Substitutions in a minibinder against a Dyadobacter globin

The target is a globin domain-containing protein from the bacterium Dyadobacter. Its site is a helical surface where charged side chains lie among methionines and tyrosines.

Target sequence: MTDRKILIIKTTWSYAISQPEITGEMFYEALFEIDPSLQAMFPRDMEQQVRKLTDMITYMVSRLQTMSEIQKDIDAMAIRHAGYGVQDAHYETVGKALLQVLEQRLEDQWDDEASQAWNDLYDMWATSMIKAAHQAR

The starting design is an 88-residue helical minibinder: MTSEELDELIEEVREMVEDLNESDNDVPEEAIEEIVELATKVLEQGSKEQKDDMLELLRAFVDILKEGGSEDADEVEEAYGKLVINHV

Computed backbone of the complex, before any changes:
Amino acid sequence: MTDRKILIIKTTWSYAISQPEITGEMFYEALFEIDPSLQAMFPRDMEQQVRKLTDMITYMVSRLQTMSEIQKDIDAMAIRHAGYGVQDAHYETVGKALLQVLEQRLEDQWDDEASQAWNDLYDMWATSMIKAAHQAR
Amino acid sequence: MTSEELDELIEEVREMVEDLNESDNDVPEEAIEEIVELATKVLEQGSKEQKDDMLELLRAFVDILKEGGSEDADEVEEAYGKLVINHV
Repeated sequence: MTDRKILIIKTTWSYAISQPEITGEMFYEALFEIDPSLQAMFPRDMEQQVRKLTDMITYMVSRLQTMSEIQKDIDAMAIRHAGYGVQDAHYETVGKALLQVLEQRLEDQWDDEASQAWNDLYDMWATSMIKAAHQAR
Repeated sequence: MTSEELDELIEEVREMVEDLNESDNDVPEEAIEEIVELATKVLEQGSKEQKDDMLELLRAFVDILKEGGSEDADEVEEAYGKLVINHV
């Protein structure tokens, strides 16, 4: 990824998580609206789940310039989620929910350049995680 | 360690975090080292619920360090992020 896309992602993520509980709640609401069957995979009390999600993304965003140093951690995470029952198609649903929430939270700060940067980033993450999950089979 | 011993470590960290949150003093480095050491034991050996409890306490600890302007806040936050990704 270019330095410009990394800057856009870090800047827009910082705006999106000024209130991380709201962003995380919006994410899970969007996720379950797109695919209600996913709700069975999550606990009834989502408060901890919301914070773990936003903290995980924050960490991955903080390491965009050094992704190779955390790749083993990302691969291990993907393998664990495959064990939880996450399938390839679920990554597509997650990506739709994430981009939808970013657009809603950022409003006029969300433009075509931000959309492209986040789509490129998410495709990279999802492709890497799907590959890791398949290779661990 | 037994599940009871791990619960005791969680409560020890909880008390330390609560005490630090009530104090306006800078967080001493030895407190940081102790919290990380105890947290590591729970995160290596605990049940899913025990690990989740410890992550919540570590999140609160990072918030205290950042709000207090600690020089160590960035380093502890990075360590926290690494723990989160390894235990989600």

Every structure and binding outcome here is a computer prediction, not a measurement.

The binder meets the target with its third and fourth helices. Binder Asp52, Arg59, Glu78 and Lys82 form salt bridges with target Lys52, Asp55, Arg63 and Asp73, respectively, while binder Tyr80, Val84, Ile85 and Val88 supply packing. Each mutant is made from, and compared with, the parent sequence, meaning the best binder design so far.

With Glu78Asp, in helix 4, the predicted association with the target seems to improve. Both side chains form a salt bridge with target Arg63, so the contacts do not explain the gain, though the shorter aspartate may lose less freedom on pairing. Asp78 enters the parent sequence.

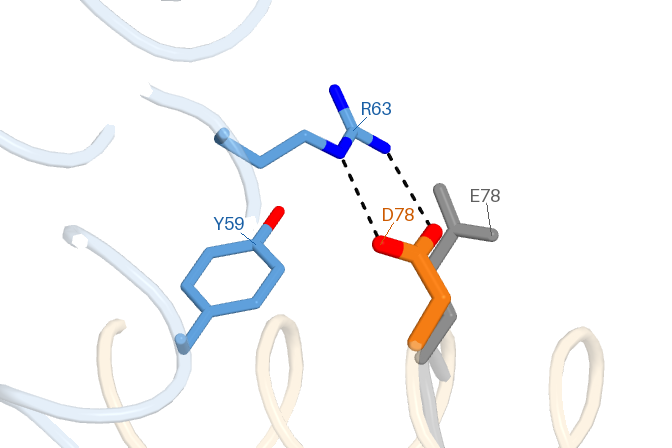
Glu78Asp beside target Tyr59 and Arg63, with the old side chain in gray, the new one in orange and target residues in blue. Only one of the repeated predictions is pictured each time, with dashes for its possible hydrogen bonds; the text counts only contacts that most of the models share.

The model says Lys82Thr with Val88Gln greatly weakens the interface. Thr82 hydrogen-bonds to target Tyr59 but gives up the salt bridge to target Asp73. At the binder's tip, Gln88 still lies against target Lys52 and Met77, while its backbone hydrogen bond moves from target Arg80 to Tyr84. Either the lost charge pair or a polar amide among methionines could be costly.

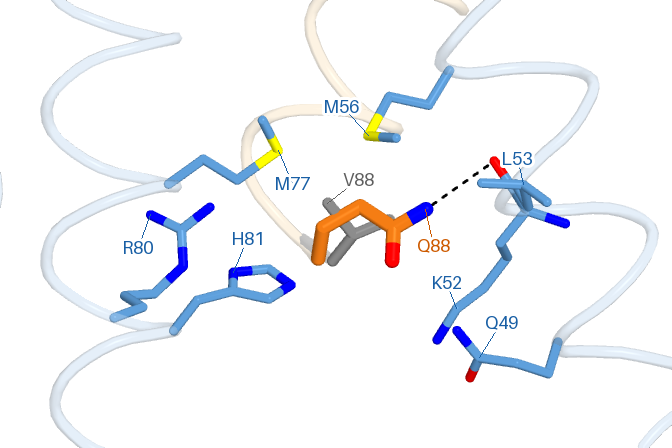
Val88Gln among target Gln49, Lys52, Leu53, Met56, Met77, Arg80 and His81.

The Gly81Met, His87Asp mutant looks, in the model, like a much worse binder than the parent sequence. Both helix 4 residues gain contacts: Met81 rests on target Asp55, Thr58 and Tyr59, and Asp87 pairs with target Lys52. However, binder Val84 loses target Asp55 and Met56, and binder Ile85 loses target Met60. The new contacts may come at the expense of more useful packing.

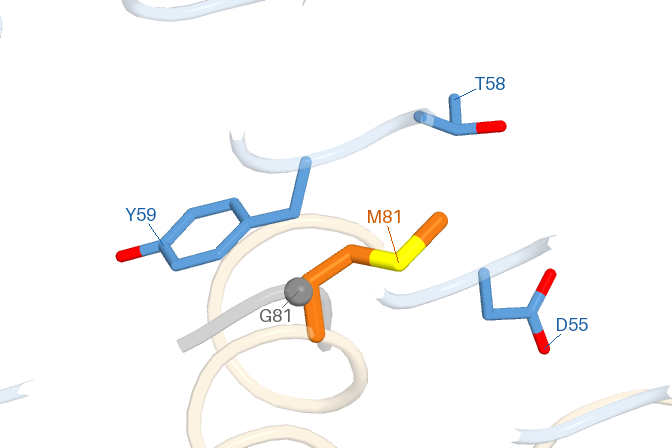
Gly81Met with target Asp55, Thr58 and Tyr59.

After Glu56Ala and His87Asn, the modelled interface is plausibly more stable. Binder Glu56, in helix 3, by now only grazes target Gln48, and alanine makes no lasting contact. Position 87 stays peripheral, but binder Val88 gains packing against target His81. The benefit may therefore be indirect, and neither substitution can claim it alone. Both are carried forward.

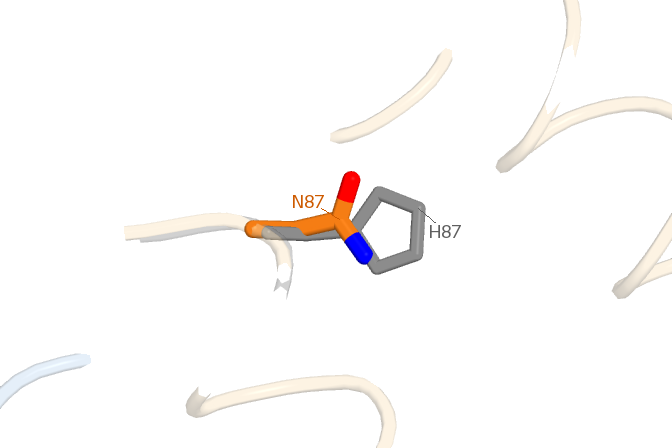
His87Asn, with no target residue near enough to draw.

With Asp78Tyr and Tyr80Arg, the computed association deteriorates sharply. The model cannot place this mutant reliably, so only the old contacts offer clues. Binder Asp78 pairs with target Arg63, and binder Tyr80 both hydrogen-bonds to and leans on target Asp55. Replacing them together probably removes important anchors from helix 4.

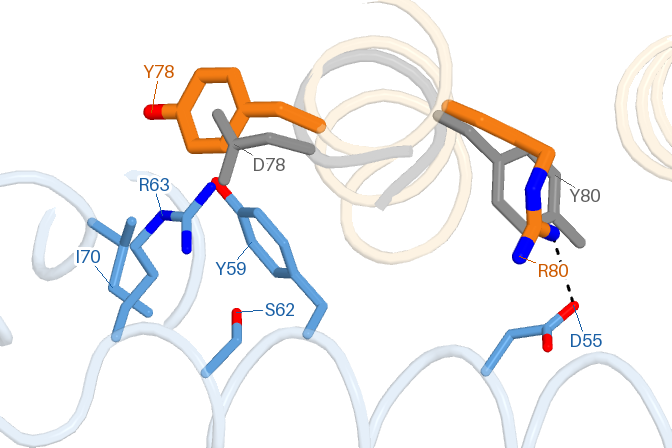
Asp78Tyr and Tyr80Arg with target Asp55, Tyr59, Ser62, Arg63 and Ile70.

The model says Arg59His with Ile85Leu strengthens the interface. In helix 3, His59 trades the salt bridge with target Asp55 for a hydrogen bond and packs against target Arg51. Being mostly neutral, it presumably relieves the repulsion between the arginines. Leu85 keeps target Tyr59, Asp73 and Met77 as neighbors and exchanges target Met60 and Ile74 for Met56, perhaps a better fit for its branching. Although binder Lys82 loses its salt bridge, the pair joins the parent sequence, with the credit unresolved.

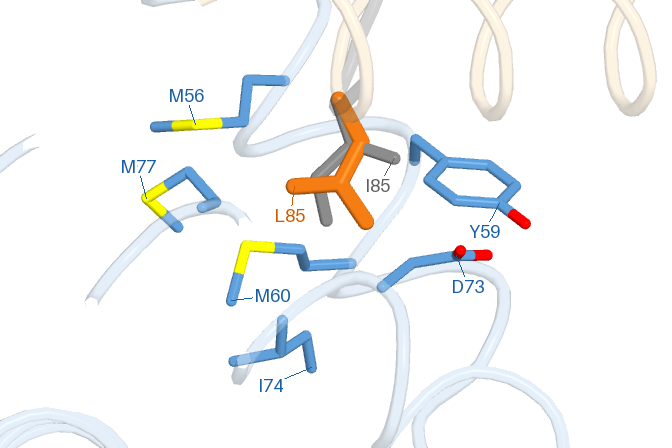
Ile85Leu among target Met56, Tyr59, Met60, Asp73, Ile74 and Met77.

The Glu71Pro, Asn86Gln mutant is predicted to bind neither better nor worse than the parent sequence. Loop position 71 does not engage the target. In helix 4, the longer Gln86 hydrogen-bonds to target Asp73 and adds a backbone hydrogen bond with target Arg80, while binder Val88 slips off target His81. A tie leaves the parent sequence unchanged.

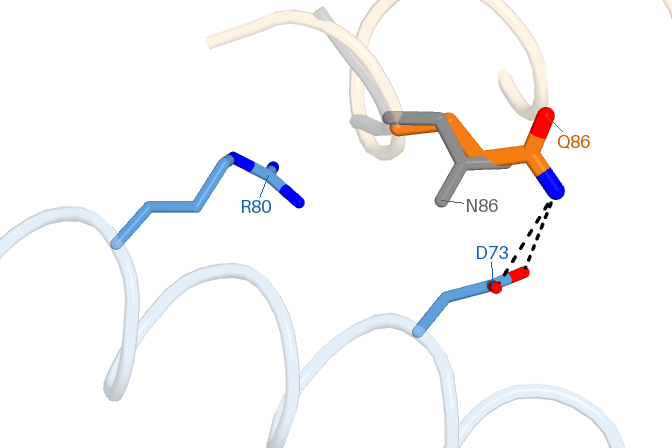
Asn86Gln with target Asp73 and Arg80.

After Asn86Gln alone, the modelled interface is plausibly as stable as before. The same bonds to target Asp73 and Arg80 appear, without evident benefit. Hydrogen bonds at an interface edge often just replace bonds to water, which may be the case here.

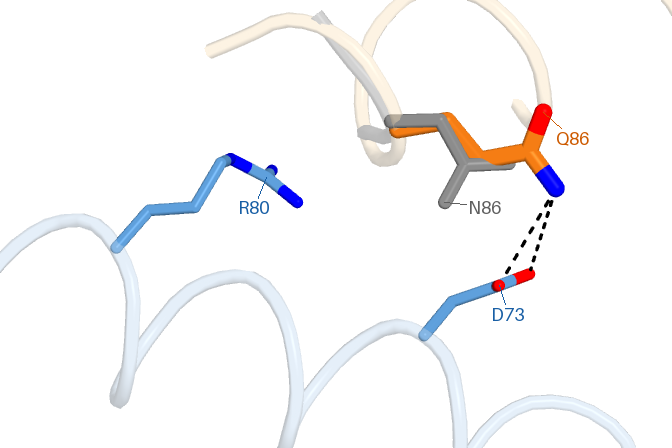
Asn86Gln as a single substitution, beside target Asp73 and Arg80.

With Leu55Asp and Gly81Tyr, predicted association falls steeply, and no dependable arrangement emerges. In the parent sequence, Leu55 in helix 3 brushes target Arg51 and Lys52, and Gly81 brushes target Tyr59. A charge in place of leucine may disturb the binder's own packing, and a ring may not fit where glycine sits.

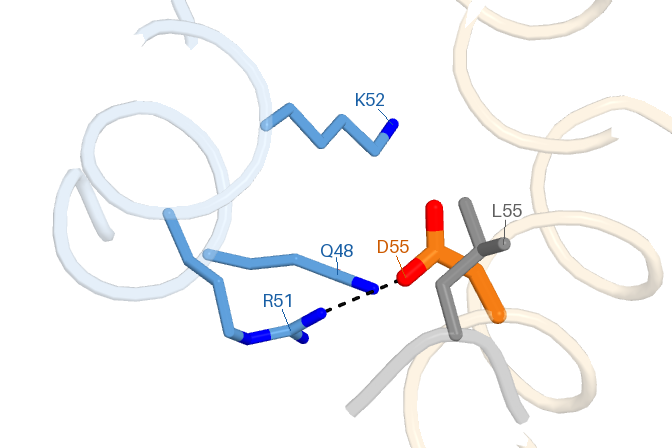
Leu55Asp with target Gln48, Arg51 and Lys52.

The model says Glu33Asp with Glu71Pro leaves the interface intact. These positions, in helix 2 and a loop, have no persistent target contact before or after, consistent with the lack of effect.

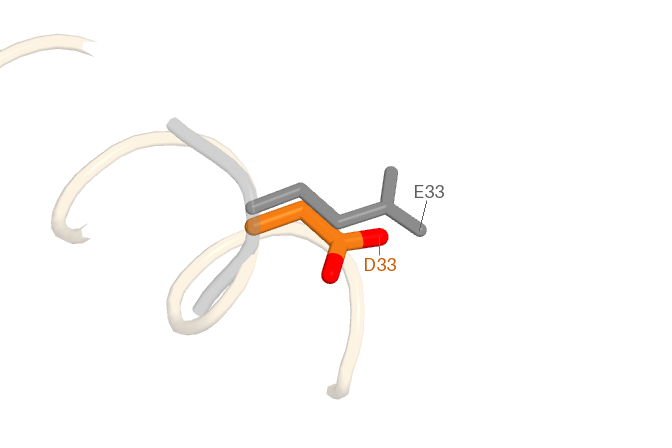
Glu33Asp, with no target residue within drawing range.

The Glu37Ala, Asn86Gln mutant looks about equal to the parent sequence in predicted binding. Gln86 again reaches target Asp73, and trimming position 37 in helix 2 removes nothing the target steadily touches.

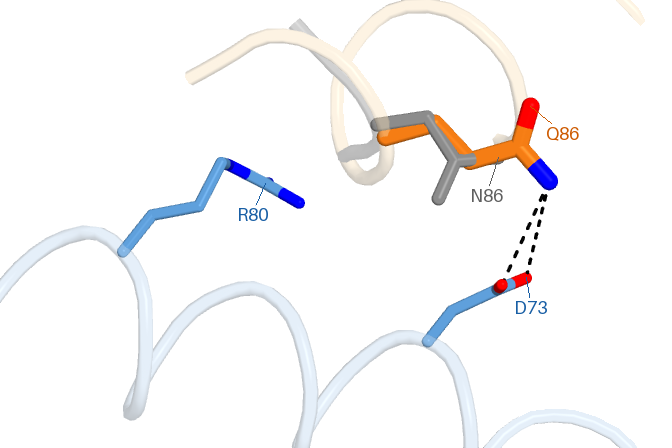
Asn86Gln, here paired with Glu37Ala, near target Asp73 and Arg80.

After Met54Val and Asn86Gln, the interface is expected to be about as stable as before. Position 54 belongs to helix 3, but neither side chain there engages the target, and Gln86 repeats its familiar hydrogen bonds.

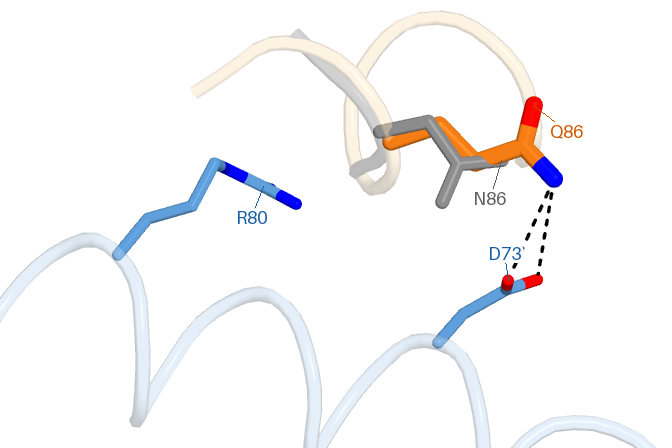
Asn86Gln, here paired with Met54Val, near target Asp73 and Arg80.

With Glu18Asn, the predicted association seems to hold. This helix 1 position lies outside the interface, so its charge apparently matters little to the target.

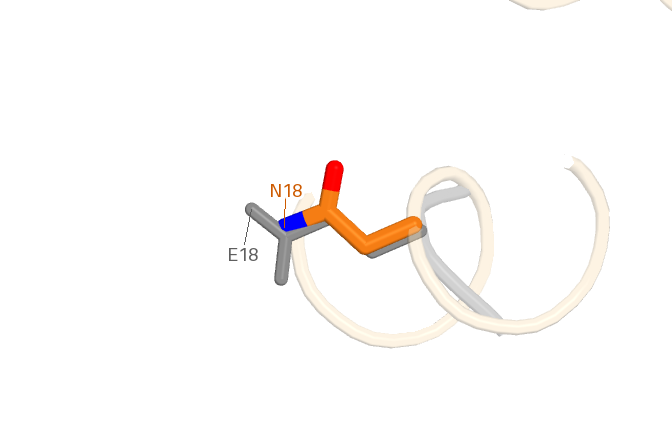
Glu18Asn, with no target residue close enough to show.

The model says Tyr80Gln with Leu85Gln severely weakens the interface, leaving the binder's placement uncertain. The mutant gives up both the ring lying on target Asp55 and the leucine nestled among target Met56, Tyr59 and Met77. Polar glutamine is probably a poor substitute for such packing, though the two effects cannot be separated.

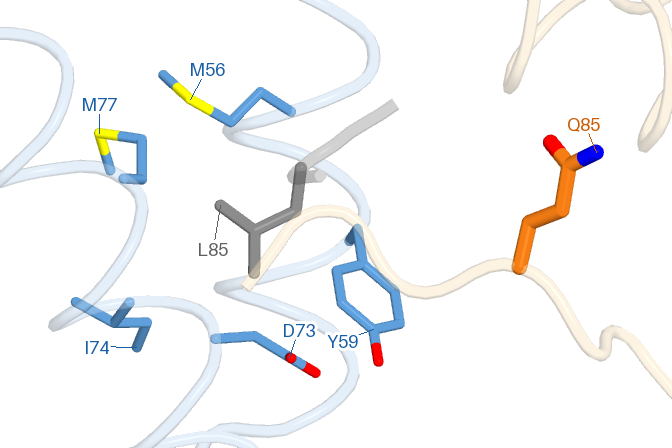
Leu85Gln, overlaid on the parent sequence's pose, with target Met56, Tyr59, Asp73, Ile74 and Met77.

The Lys48Phe, Asp78Glu mutant is predicted to be a far worse binder than the parent sequence. Phe48, in helix 3, removes a positive charge near target Lys52 but hardly contacts it, and Glu78 keeps the salt bridge to target Arg63. Undoing the earlier gain at position 78 probably contributes, but the contacts do not account for so large a drop.

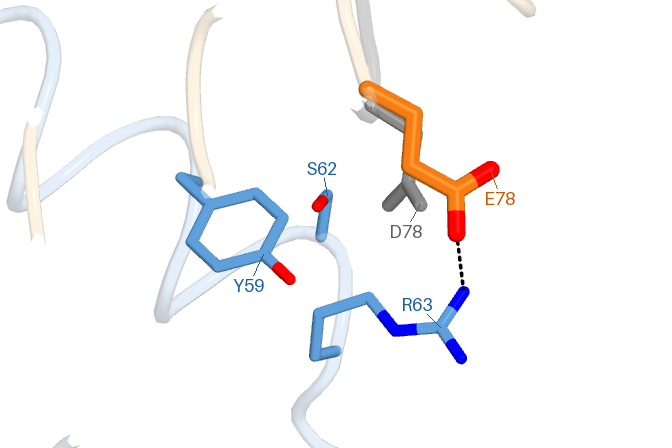
Asp78Glu with target Tyr59, Ser62 and Arg63.

After Gly81Val and Val88Leu, the computed interface is plausibly much less stable, and its geometry is unreliable. Both substitutions add bulk, one facing target Tyr59 and the other where valine fits against target Lys52, Met77 and His81. Crowding at either spot could unseat the binder.

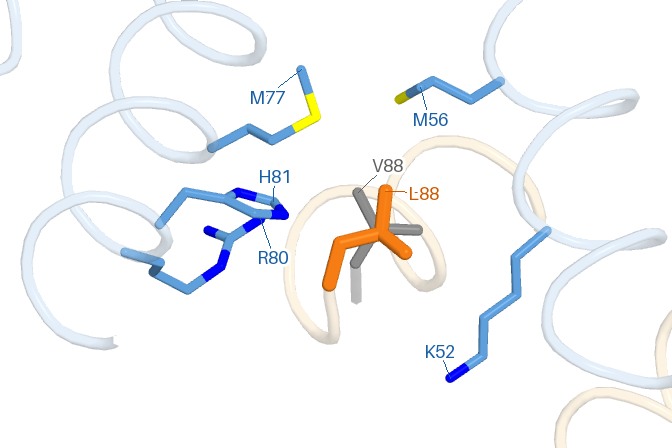
Val88Leu with target Lys52, Met56, Met77, Arg80 and His81.

With Lys48Thr and Asn86His, the modelled association seems unchanged. Thr48 removes the like charge near target Lys52, and His86 bonds to target Asp73 and Arg80 much as glutamine does. Both sound helpful chemically, yet together they bring no clear gain.

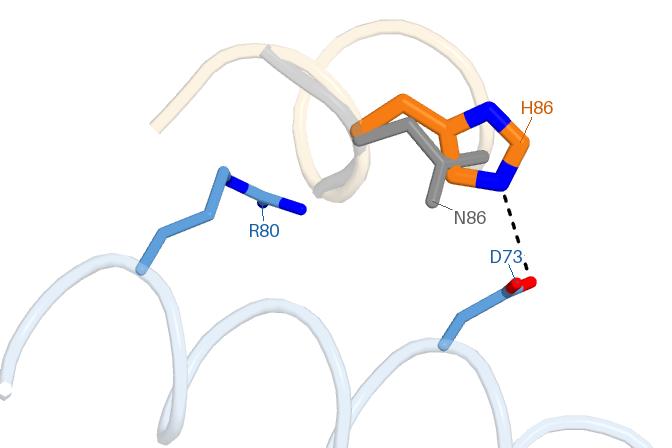
Asn86His with target Asp73 and Arg80.

According to the model, Asp53Glu leaves the interface as it is. Either acid at this helix 3 position only skims target Gln48, so the extra length finds no new partner.

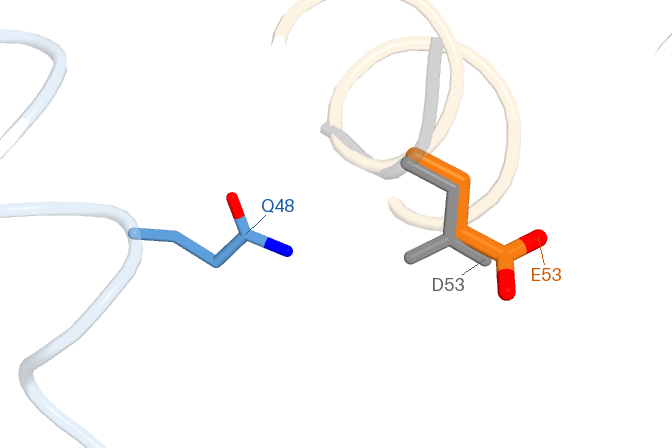
Asp53Glu beside target Gln48.

The Leu55Met, Gly81Pro mutant looks like a much poorer binder in the prediction, which finds no trustworthy placement. The original residues touch the target only lightly, Leu55 at target Arg51 and Lys52 and Gly81 at target Tyr59. Proline lacks the backbone hydrogen a helix needs and may distort helix 4, although methionine could also contribute.

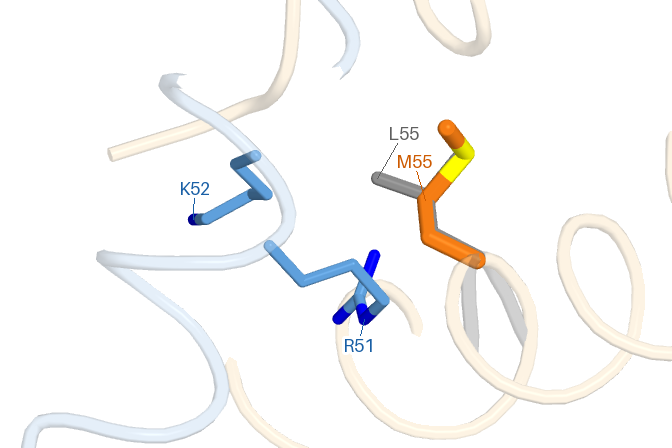
Leu55Met, overlaid on the parent sequence's pose, with target Arg51 and Lys52.

The best design carries Glu56Ala, Arg59His, Glu78Asp, Ile85Leu and His87Asn. Its interface is confidently modelled, and its predicted binding is far better than that of the starting design.

Final sequence: MTSEELDELIEEVREMVEDLNESDNDVPEEAIEEIVELATKVLEQGSKEQKDDMLALLHAFVDILKEGGSEDADEVEDAYGKLVLNNV

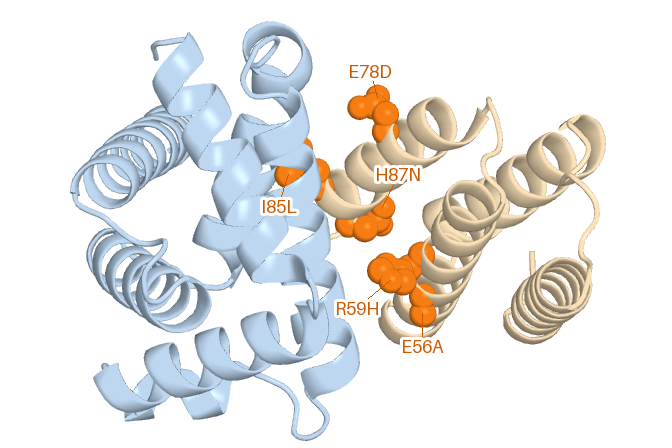
The final complex, with the target in pale blue, the binder in pale orange and side chains that differ from the start as orange spheres.

The predictions favor a nonpolar patch at the binder's end, where Val84, Leu85 and Val88 together cover target Met56, Tyr59 and Met77, with backbone hydrogen bonds to target Arg80. Around it, they favor acids facing target bases: binder Asp52 at target Lys52, and aspartate rather than glutamate at binder position 78 for target Arg63. Target Asp55 is served by hydrogen bonds from binder Tyr80 and His59, the latter avoiding a full positive charge beside target Arg51.

Extra hydrogen bonds from binder position 86 and substitutions away from the site bring no predicted gain. The predictions argue against replacing binder Gly81, Tyr80 or Leu55, putting polar side chains at positions 85 or 88, and enlarging Val88, although each warning rests on paired substitutions. Overall, they favor keeping helix 4 close to the target, with glycine opposite target Tyr59 and snug aliphatic side chains against the methionines.